Fitting a nanobody to a HicB-like antitoxin

A tryptophan sits on a strand of our target, close in sequence to a run of acidic side chains. The target is the HicB-like antitoxin domain-containing protein of Nitrososphaera viennensis, and the binder is a 121-residue nanobody. Every structure here is computed, as is every verdict on binding; nothing is measured.

Target sequence: MALYNFTIKIEYEDGWYSVQCAELPGAVSQGKTLDEAMANIKEAIEGYIEAFPQEFQKVRSKVQVKNKVLEQKTVIEISSA

Starting nanobody: QVQLQESGGGLVQPGGSLRLSCAASGRITSDNLPSWFRQAPGKEREFVAVALRRPGRGFYADSVQGRFTVSRDDAKNTVYLQMNSLKPEDTAVYYCAIRKIGSGLGGNSYWGQGTQVTVSS

Here is the predicted structure of the unmutated complex.
């Protein structure tokens, strides 16, 4: 079992989040909330890898987590004035 | 249970244009992501474009960015692919597909039969 760290491009407009995996451009999803969109893109990536395993193999070494420490950036919405 | 039928393929010269249509037998809703894939002879089926819920928005493969435009008309249950500045390397069978968001399987739920596009002098 291995961990993979994918890059997710996130756009928000008109009350919807649109999300795309940068390394697997055909893995795309949407959601009304950021949390929903992120759950949906995970599902889309998993299904895309199952459907297109050769495309995944081409990027596997780039996205495979190899270190003991994983750094992640996250997006948090904070209501402040 | 949704059936997809592509049309609009054909033979065109380099630099020419074609417009593909994909008619769905059922409703296309906001939780559906219509997309286009293509398969050249001897190659794996590859992603071309996906139509987002917001009108006029789509994501594209790098090889077609700026030349192809995907759109959807949910009232007509139809997805379109406008292909401009066609090149010989665009020659392929083009497939329409629809994925239902949140289906648990993550893959495209429905596929059409395909339409042939040939770019040749």
């Amino acid at each position: 079992m291995a961990l993979y760290n994918f890059t997710i491009k996130i756009e928000y407009e008109d009350g919807w989040y649109s999300v795309q995996c940068a390394e697997l451009p055909g893995a795309v999803s949407q959601g009304k909330t950021l949390d929903e969109a992120m759950a949906n893109i995970k599902e889309a990536i998993e299904g895309y890898i199952e459907a297109f395993p050769q495309e995944f193999q081409k990027v596997r070494s780039k996205v495979q987590v190899k270190n003991k420490v994983l750094e992640q950036k996250t997006v948090i919405e904070i209501s402040s004035a | 249970q949704v059936q997809l039928q592509e049309s609009g393929g054909g033979l065109v010269q380099p630099g020419g244009s074609l417009r593909l249509s994909c008619a769905a037998s059922g409703r296309i809703t906001s939780d559906n992501l219509p997309s286009w894939f293509r398969q050249a002879p001897g190659k794996e089926r590859e992603f071309v474009a996906v139509a987002l819920r917001r009108p006029g928005r789509g994501f594209y493969a790098d090889s077609v960015q700026g030349r192809f435009t995907v759109s959807r008309d949910d009232a007509k249950n139809t997805v379109y692919l406008q292909m401009n500045s066609l090149k010989p390397e665009d020659t392929a069978v083009y497939y329409c597909a629809i994925r239902k968001i949140g289906s648990g399987l993550g893959g495209n739920s429905y596929w059409g039969q395909g339409t042939q596009v040939t770019v040749s002098s």

Numbering runs sequentially along each chain, with no antibody scheme. Each step makes substitutions in the parent, the best design so far.

We begin with Arg99 to Leu in CDR3. The arginine hydrogen-bonds to the target's Ser29 and Val28 backbone. With this substitution, affinity will probably decrease, so the parent stays. Leucine only grazes the target's Gly26 and Val28, and its hydrocarbon side chain cannot replace those bonds, which likely explains the loss.

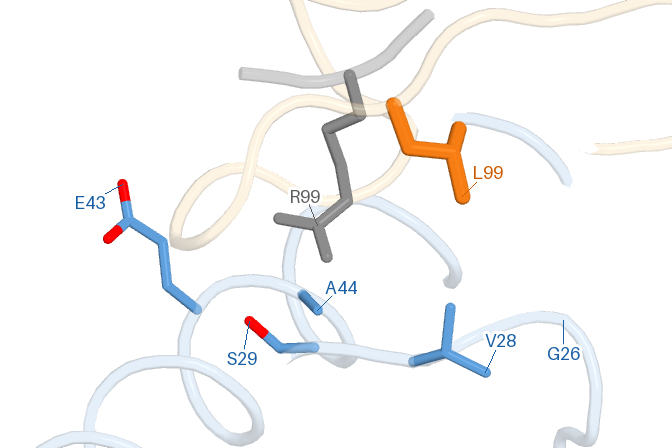
Arg99 to Leu, with the old side chain in gray, the new one in orange, and target residues including Val28 and Ser29 in blue. Each close-up shows one of several predicted models, with close polar atoms joined by dashes; the description keeps to bonds found in a majority of the models.

Next come Asp31 to Ser, Arg54 to Thr and Ser109 to Tyr. Only Arg54, in CDR2, has steady contacts, forming salt bridges with the target's Glu13 and Asp14. The resulting interface is plausibly more stable, and this becomes the parent. Ser31 stays clear and Thr54 makes only glancing contact, while Tyr109 in CDR3 lies against the target's Ala51 and Phe52. Covering that hydrophobic patch may outweigh the lost bridges, though no substitution is tested alone.

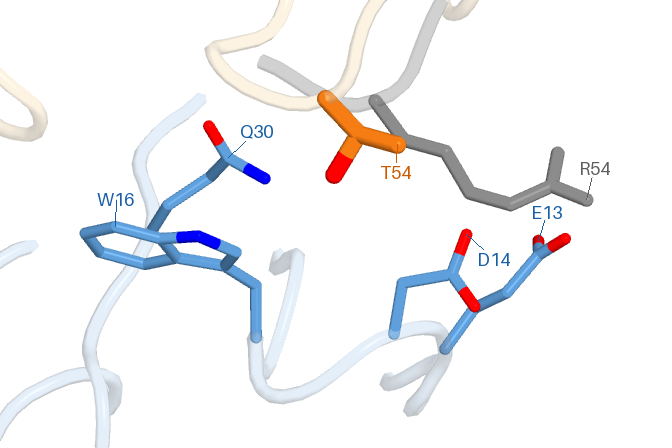
Arg54 to Thr, beside the target's Glu13, Asp14, Trp16 and Gln30.

Thr29 to Ser and Pro55 to Ser alter CDR1 and CDR2 residues that have no steady hold on the target. The computed result is a gain in affinity, and both carry forward. Binder Ser29 remains out of contact, but Ser55 hydrogen-bonds to the target's Asp14, and Arg53 gains a bond to target Ser18. A hydroxyl suits this acidic loop, although the credit belongs to the pair.

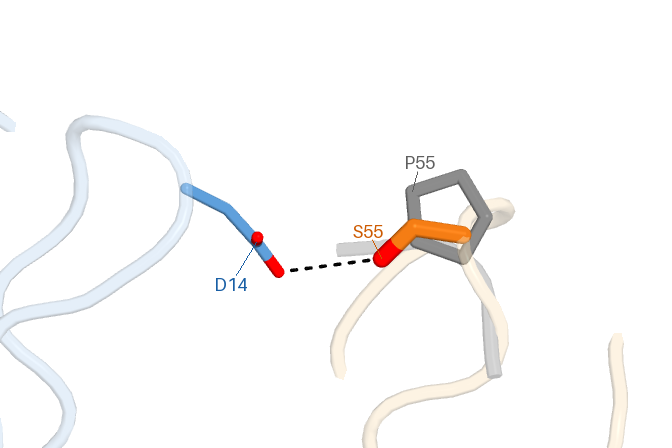
Pro55 to Ser, beside the target's Asp14.

The following step combines Arg53 to Asn, Arg57 to Asn and Ile101 to Ser. Arg53 bridges to the target's Glu13 and Asp14 and rests on Trp16; Arg57 bridges to Glu11 and Glu13; Ile101 leans on Asn40. Prediction places the variant below the parent. The asparagines still make hydrogen bonds, but the salt bridges vanish, and Ser101 lets go of the target's Asn40. Losing positive charge beside an acidic strand is a likely contributor.

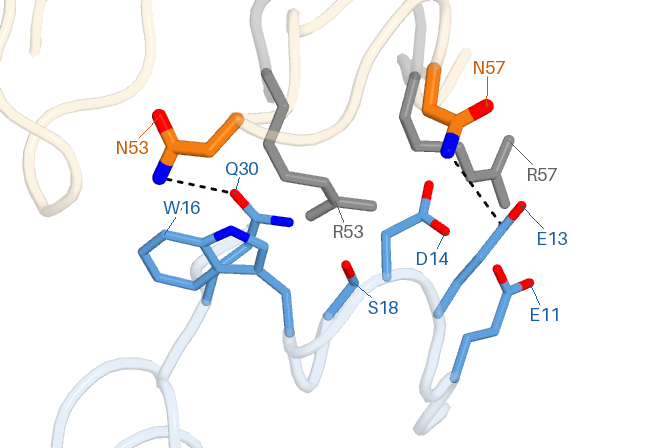
Arg53 and Arg57 to Asn, near the target's Glu11, Glu13, Asp14 and Trp16.

Ser30 to Asp changes a CDR1 residue that sits against the target's Trp16. The nanobody is now expected to bind more weakly. Aspartate hardly reaches the ring, and Arg53 loses its bond to target Ser18. A carboxylate may be unwelcome beside an aromatic face in an already acidic region.

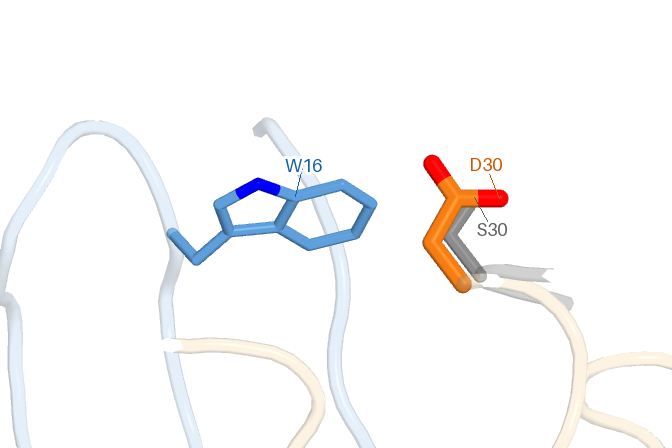
Ser30 to Asp, beside the target's Trp16.

Ser30 to Arg tries the opposite charge at the same Trp16 contact. Against the parent, it likely loses on binding. Arginine keeps touching the ring and makes a backbone hydrogen bond to target Gln30, but framework contacts with the target's Lys58 and Phe52 disappear. With both charges disfavored, the position may simply prefer something small and neutral.

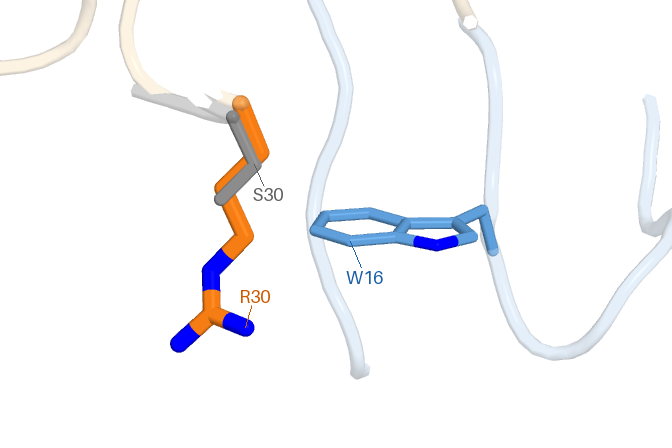
Ser30 to Arg, beside the target's Trp16.

Now Leu52 to His is paired with Ile101 to Thr. Leu52, in CDR2, meets the target's Gln30 through packing and a backbone hydrogen bond, while Ile101 touches Asn40. Affinity will probably fall sharply. His52 bonds to target Ser18, as Arg53 loses its bonds to Ser18 and Gln30, and Thr101 has no steady partner. Histidine may compete with its neighbor, but either substitution could be responsible.

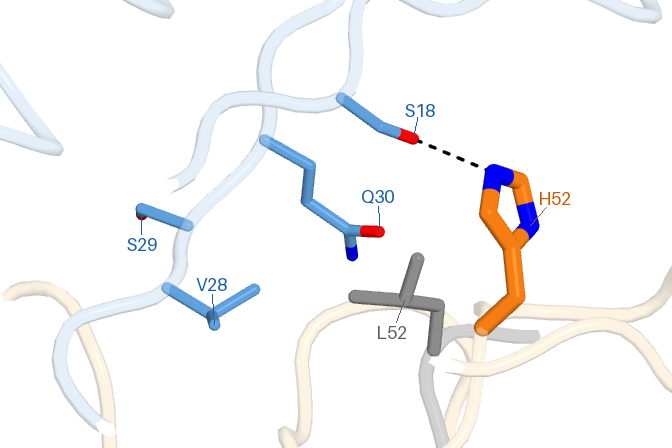
Leu52 to His, among the target's Ser18, Val28, Ser29 and Gln30.

Leu33 to Arg, Arg53 to Lys and Ser103 to Thr arrive together. Leu33 rests on target Ser29, Arg53 holds its network around the target's Trp16, and Ser103 makes a backbone bond to target Glu43. The interface is plausibly far less stable. Arg33 bonds to the target's Val28 backbone and Glu43, while Arg99 loses its own Val28 bond. Lys53 keeps the packing but none of the polar links, and Thr103 only skims Glu43. Crowding Arg99 and losing the branched, bond-rich tip of Arg53 may both hurt.

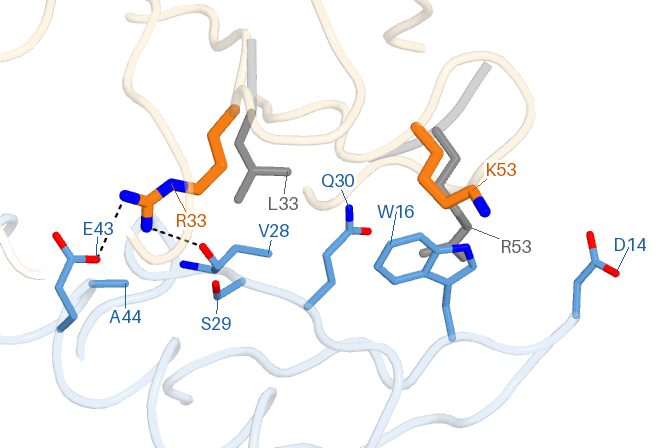
Arg53 to Lys and Leu33 to Arg, with target residues including Asp14, Trp16, Val28 and Glu43.

Ser30 to Arg returns, this time with Leu105 to Pro. Ser30 touches the target's Trp16, and Leu105 brushes Glu43 and Glu46 on the target's helix. The model gives a large loss in affinity. Arg30 now has no steady contact, and Pro105 stays at the fringe of the helix. Since the drop exceeds that of Arg30 alone, proline probably adds to it, perhaps by constraining CDR3.

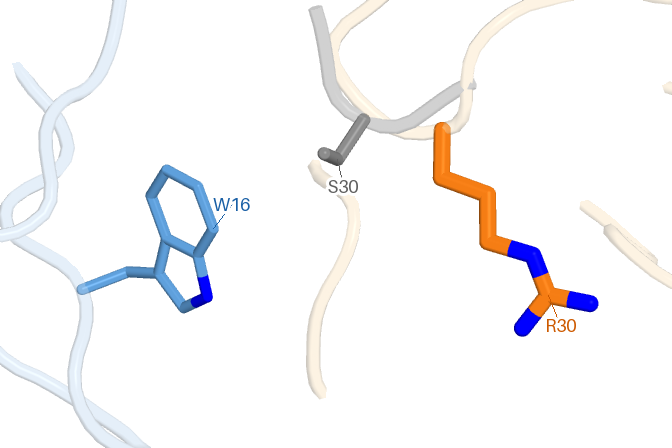
Ser30 to Arg, shown with the target's Trp16.

Ile101 to Gly removes the side chain that leans on the target's Asn40. The calculation ranks it below the parent. Glycine makes no steady contact, and the bonds from Arg99 to target Val28 and from Gly104 to target Glu43 go too. Isoleucine seems to brace CDR3, consistent with the losses in the variants carrying serine or threonine here.

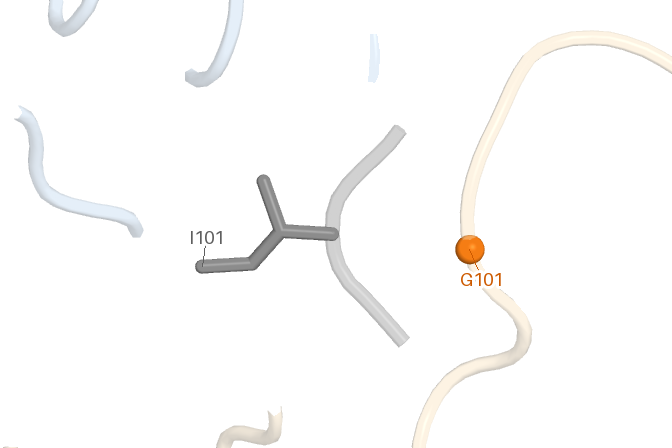
Ile101 to Gly, with the old binder laid onto the new pose and no target residue near enough to draw.

Ser103 to Asp alters a residue whose backbone bonds to the target's Glu43. The nanobody is predicted to bind about as strongly as before, and the parent stays. Aspartate puts like charge near Glu43, which would ordinarily repel; the contacts do not explain the tolerance.

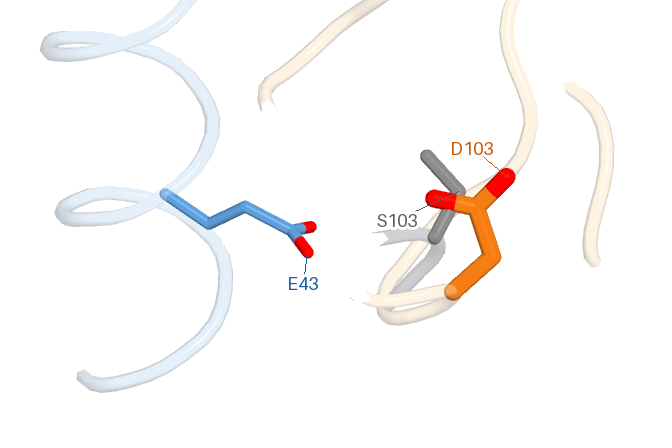
Ser103 to Asp, beside the target's Glu43.

Asn32 to Leu and Ser103 to Leu change a CDR1 residue without steady contacts and that same partner of Glu43. The pair likely loses to the parent on binding. Leu32 finds no partner, Leu103 keeps the backbone bond, and framework Arg45 leaves the target's Phe52. Exposed hydrophobic surface may be the cost, but the cause is unclear.

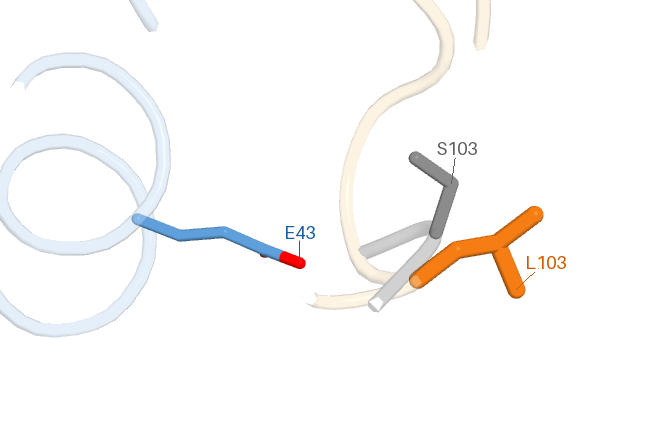
Ser103 to Leu, beside the target's Glu43.

Then we have Arg99 to Pro with Tyr109 to Ser. Arg99 engages the target's Val28 backbone, Glu43 and Ala44, while Tyr109 covers Ala51 and Phe52. Affinity will probably drop a long way. Neither replacement holds a steady contact, and Ile101 slips off target Asn40. CDR3 appears to lose polar and aromatic anchors at once, though their shares cannot be separated.

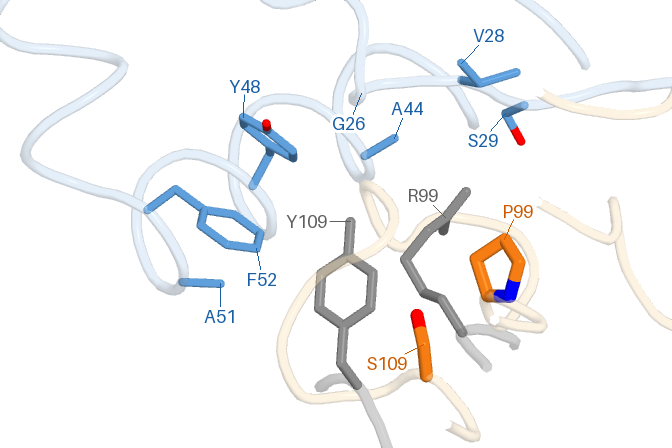
Tyr109 to Ser and Arg99 to Pro, with target residues including Val28, Ala44, Ala51 and Phe52.

Leu33 to Ile reshapes the CDR1 side chain resting on target Ser29. The interface is plausibly more stable, making this the new parent. Isoleucine itself only grazes target Val28, but Leu52 now nestles against the target's Ser18 and Ser29, and binder Ser30 gains a backbone bond to target Gln30. Despite some lost contacts elsewhere, the altered branching may let its neighbors settle better.

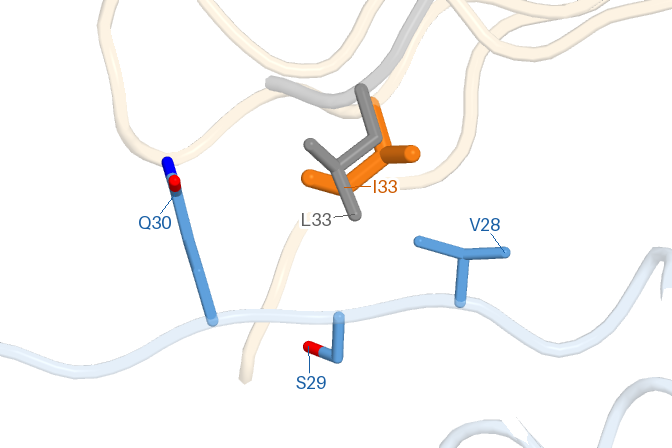
Leu33 to Ile, near the target's Val28, Ser29 and Gln30.

Another step joins Arg57 to Lys, Ser103 to Thr and Gly106 to Arg. Arg57 bridges to the target's Glu11 and Glu13, while the other two lightly touch its helix around Glu43. Computed affinity is essentially unchanged, so the parent stays. Lys57 keeps the bridges, suggesting that charge is what counts there, and Thr103 remains peripheral. Arg106 forms a salt bridge with target Glu50, without evident net benefit.

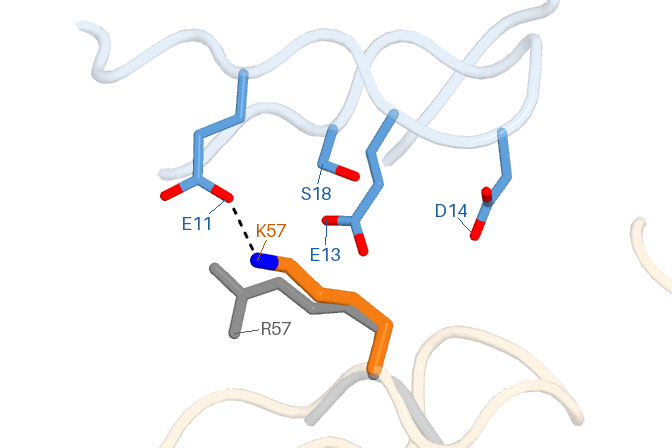
Arg57 to Lys, near the target's Glu11, Glu13, Asp14 and Ser18.

Val50 to Leu and Phe59 to Met change CDR2 residues that both press on the target's Val28, with Phe59 also against Gln20. The model puts this variant below the parent. The replacements keep those partners, but Leu52 comes away from target Ser29. Shape may matter here as well as hydrophobicity, although we cannot tell which substitution costs more.

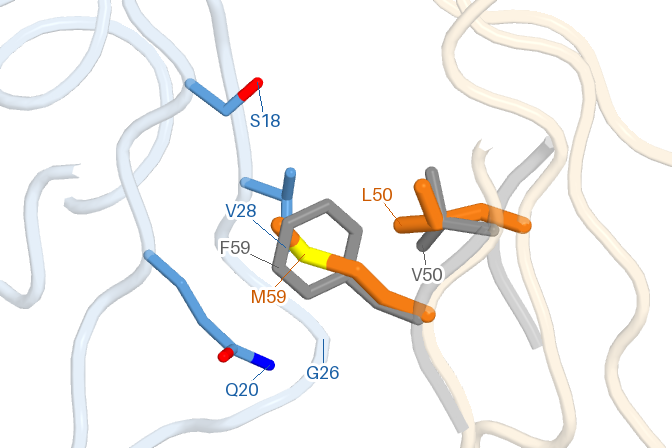
Phe59 to Met and Val50 to Leu, with the target's Ser18, Gln20, Gly26 and Val28.

The best design overall carries Thr29 to Ser, Asp31 to Ser, Leu33 to Ile, Arg54 to Thr, Pro55 to Ser and Ser109 to Tyr. It is predicted to bind far better than the starting nanobody, with a confidently modelled interface.

Final nanobody: QVQLQESGGGLVQPGGSLRLSCAASGRISSSNIPSWFRQAPGKEREFVAVALRTSGRGFYADSVQGRFTVSRDDAKNTVYLQMNSLKPEDTAVYYCAIRKIGSGLGGNYYWGQGTQVTVSS

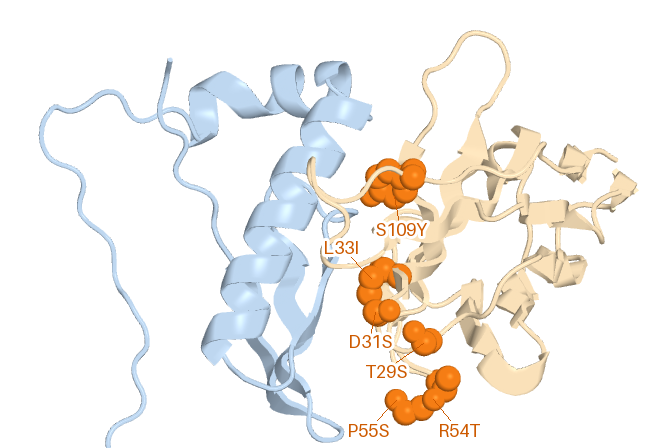
The final complex, with the target in pale blue, the binder in pale orange and side chains that differ from the start as orange spheres.

So what does this target want? Along its acidic strand and loop, the predictions favor arginine at binder position 53, beside the target's Asp14 and Trp16, and a positive side chain at 57 for Glu11 and Glu13. Small, neutral serines fit at binder positions 30 and 55. Around the target's Val28, they favor the nonpolar shapes of Val50, Leu52 and Phe59, with isoleucine at 33.

In CDR3, they favor Arg99 bonding to the target's Val28 backbone, Ile101 against its Asn40, and a loop backbone that reaches its Glu43. Tyr109 joins framework Phe37 and Trp111 over the hydrophobic patch around target Phe52, while framework Phe47 covers target Pro25 and Gly26.

The models argue against charge at binder position 30, shrinking Ile101 and replacing Arg99. Combinations containing Arg33, His52, Lys53 or proline in CDR3 fare especially poorly. An added salt bridge is no guarantee of a predicted gain, so each substitution is best judged by what happens to its neighbors too.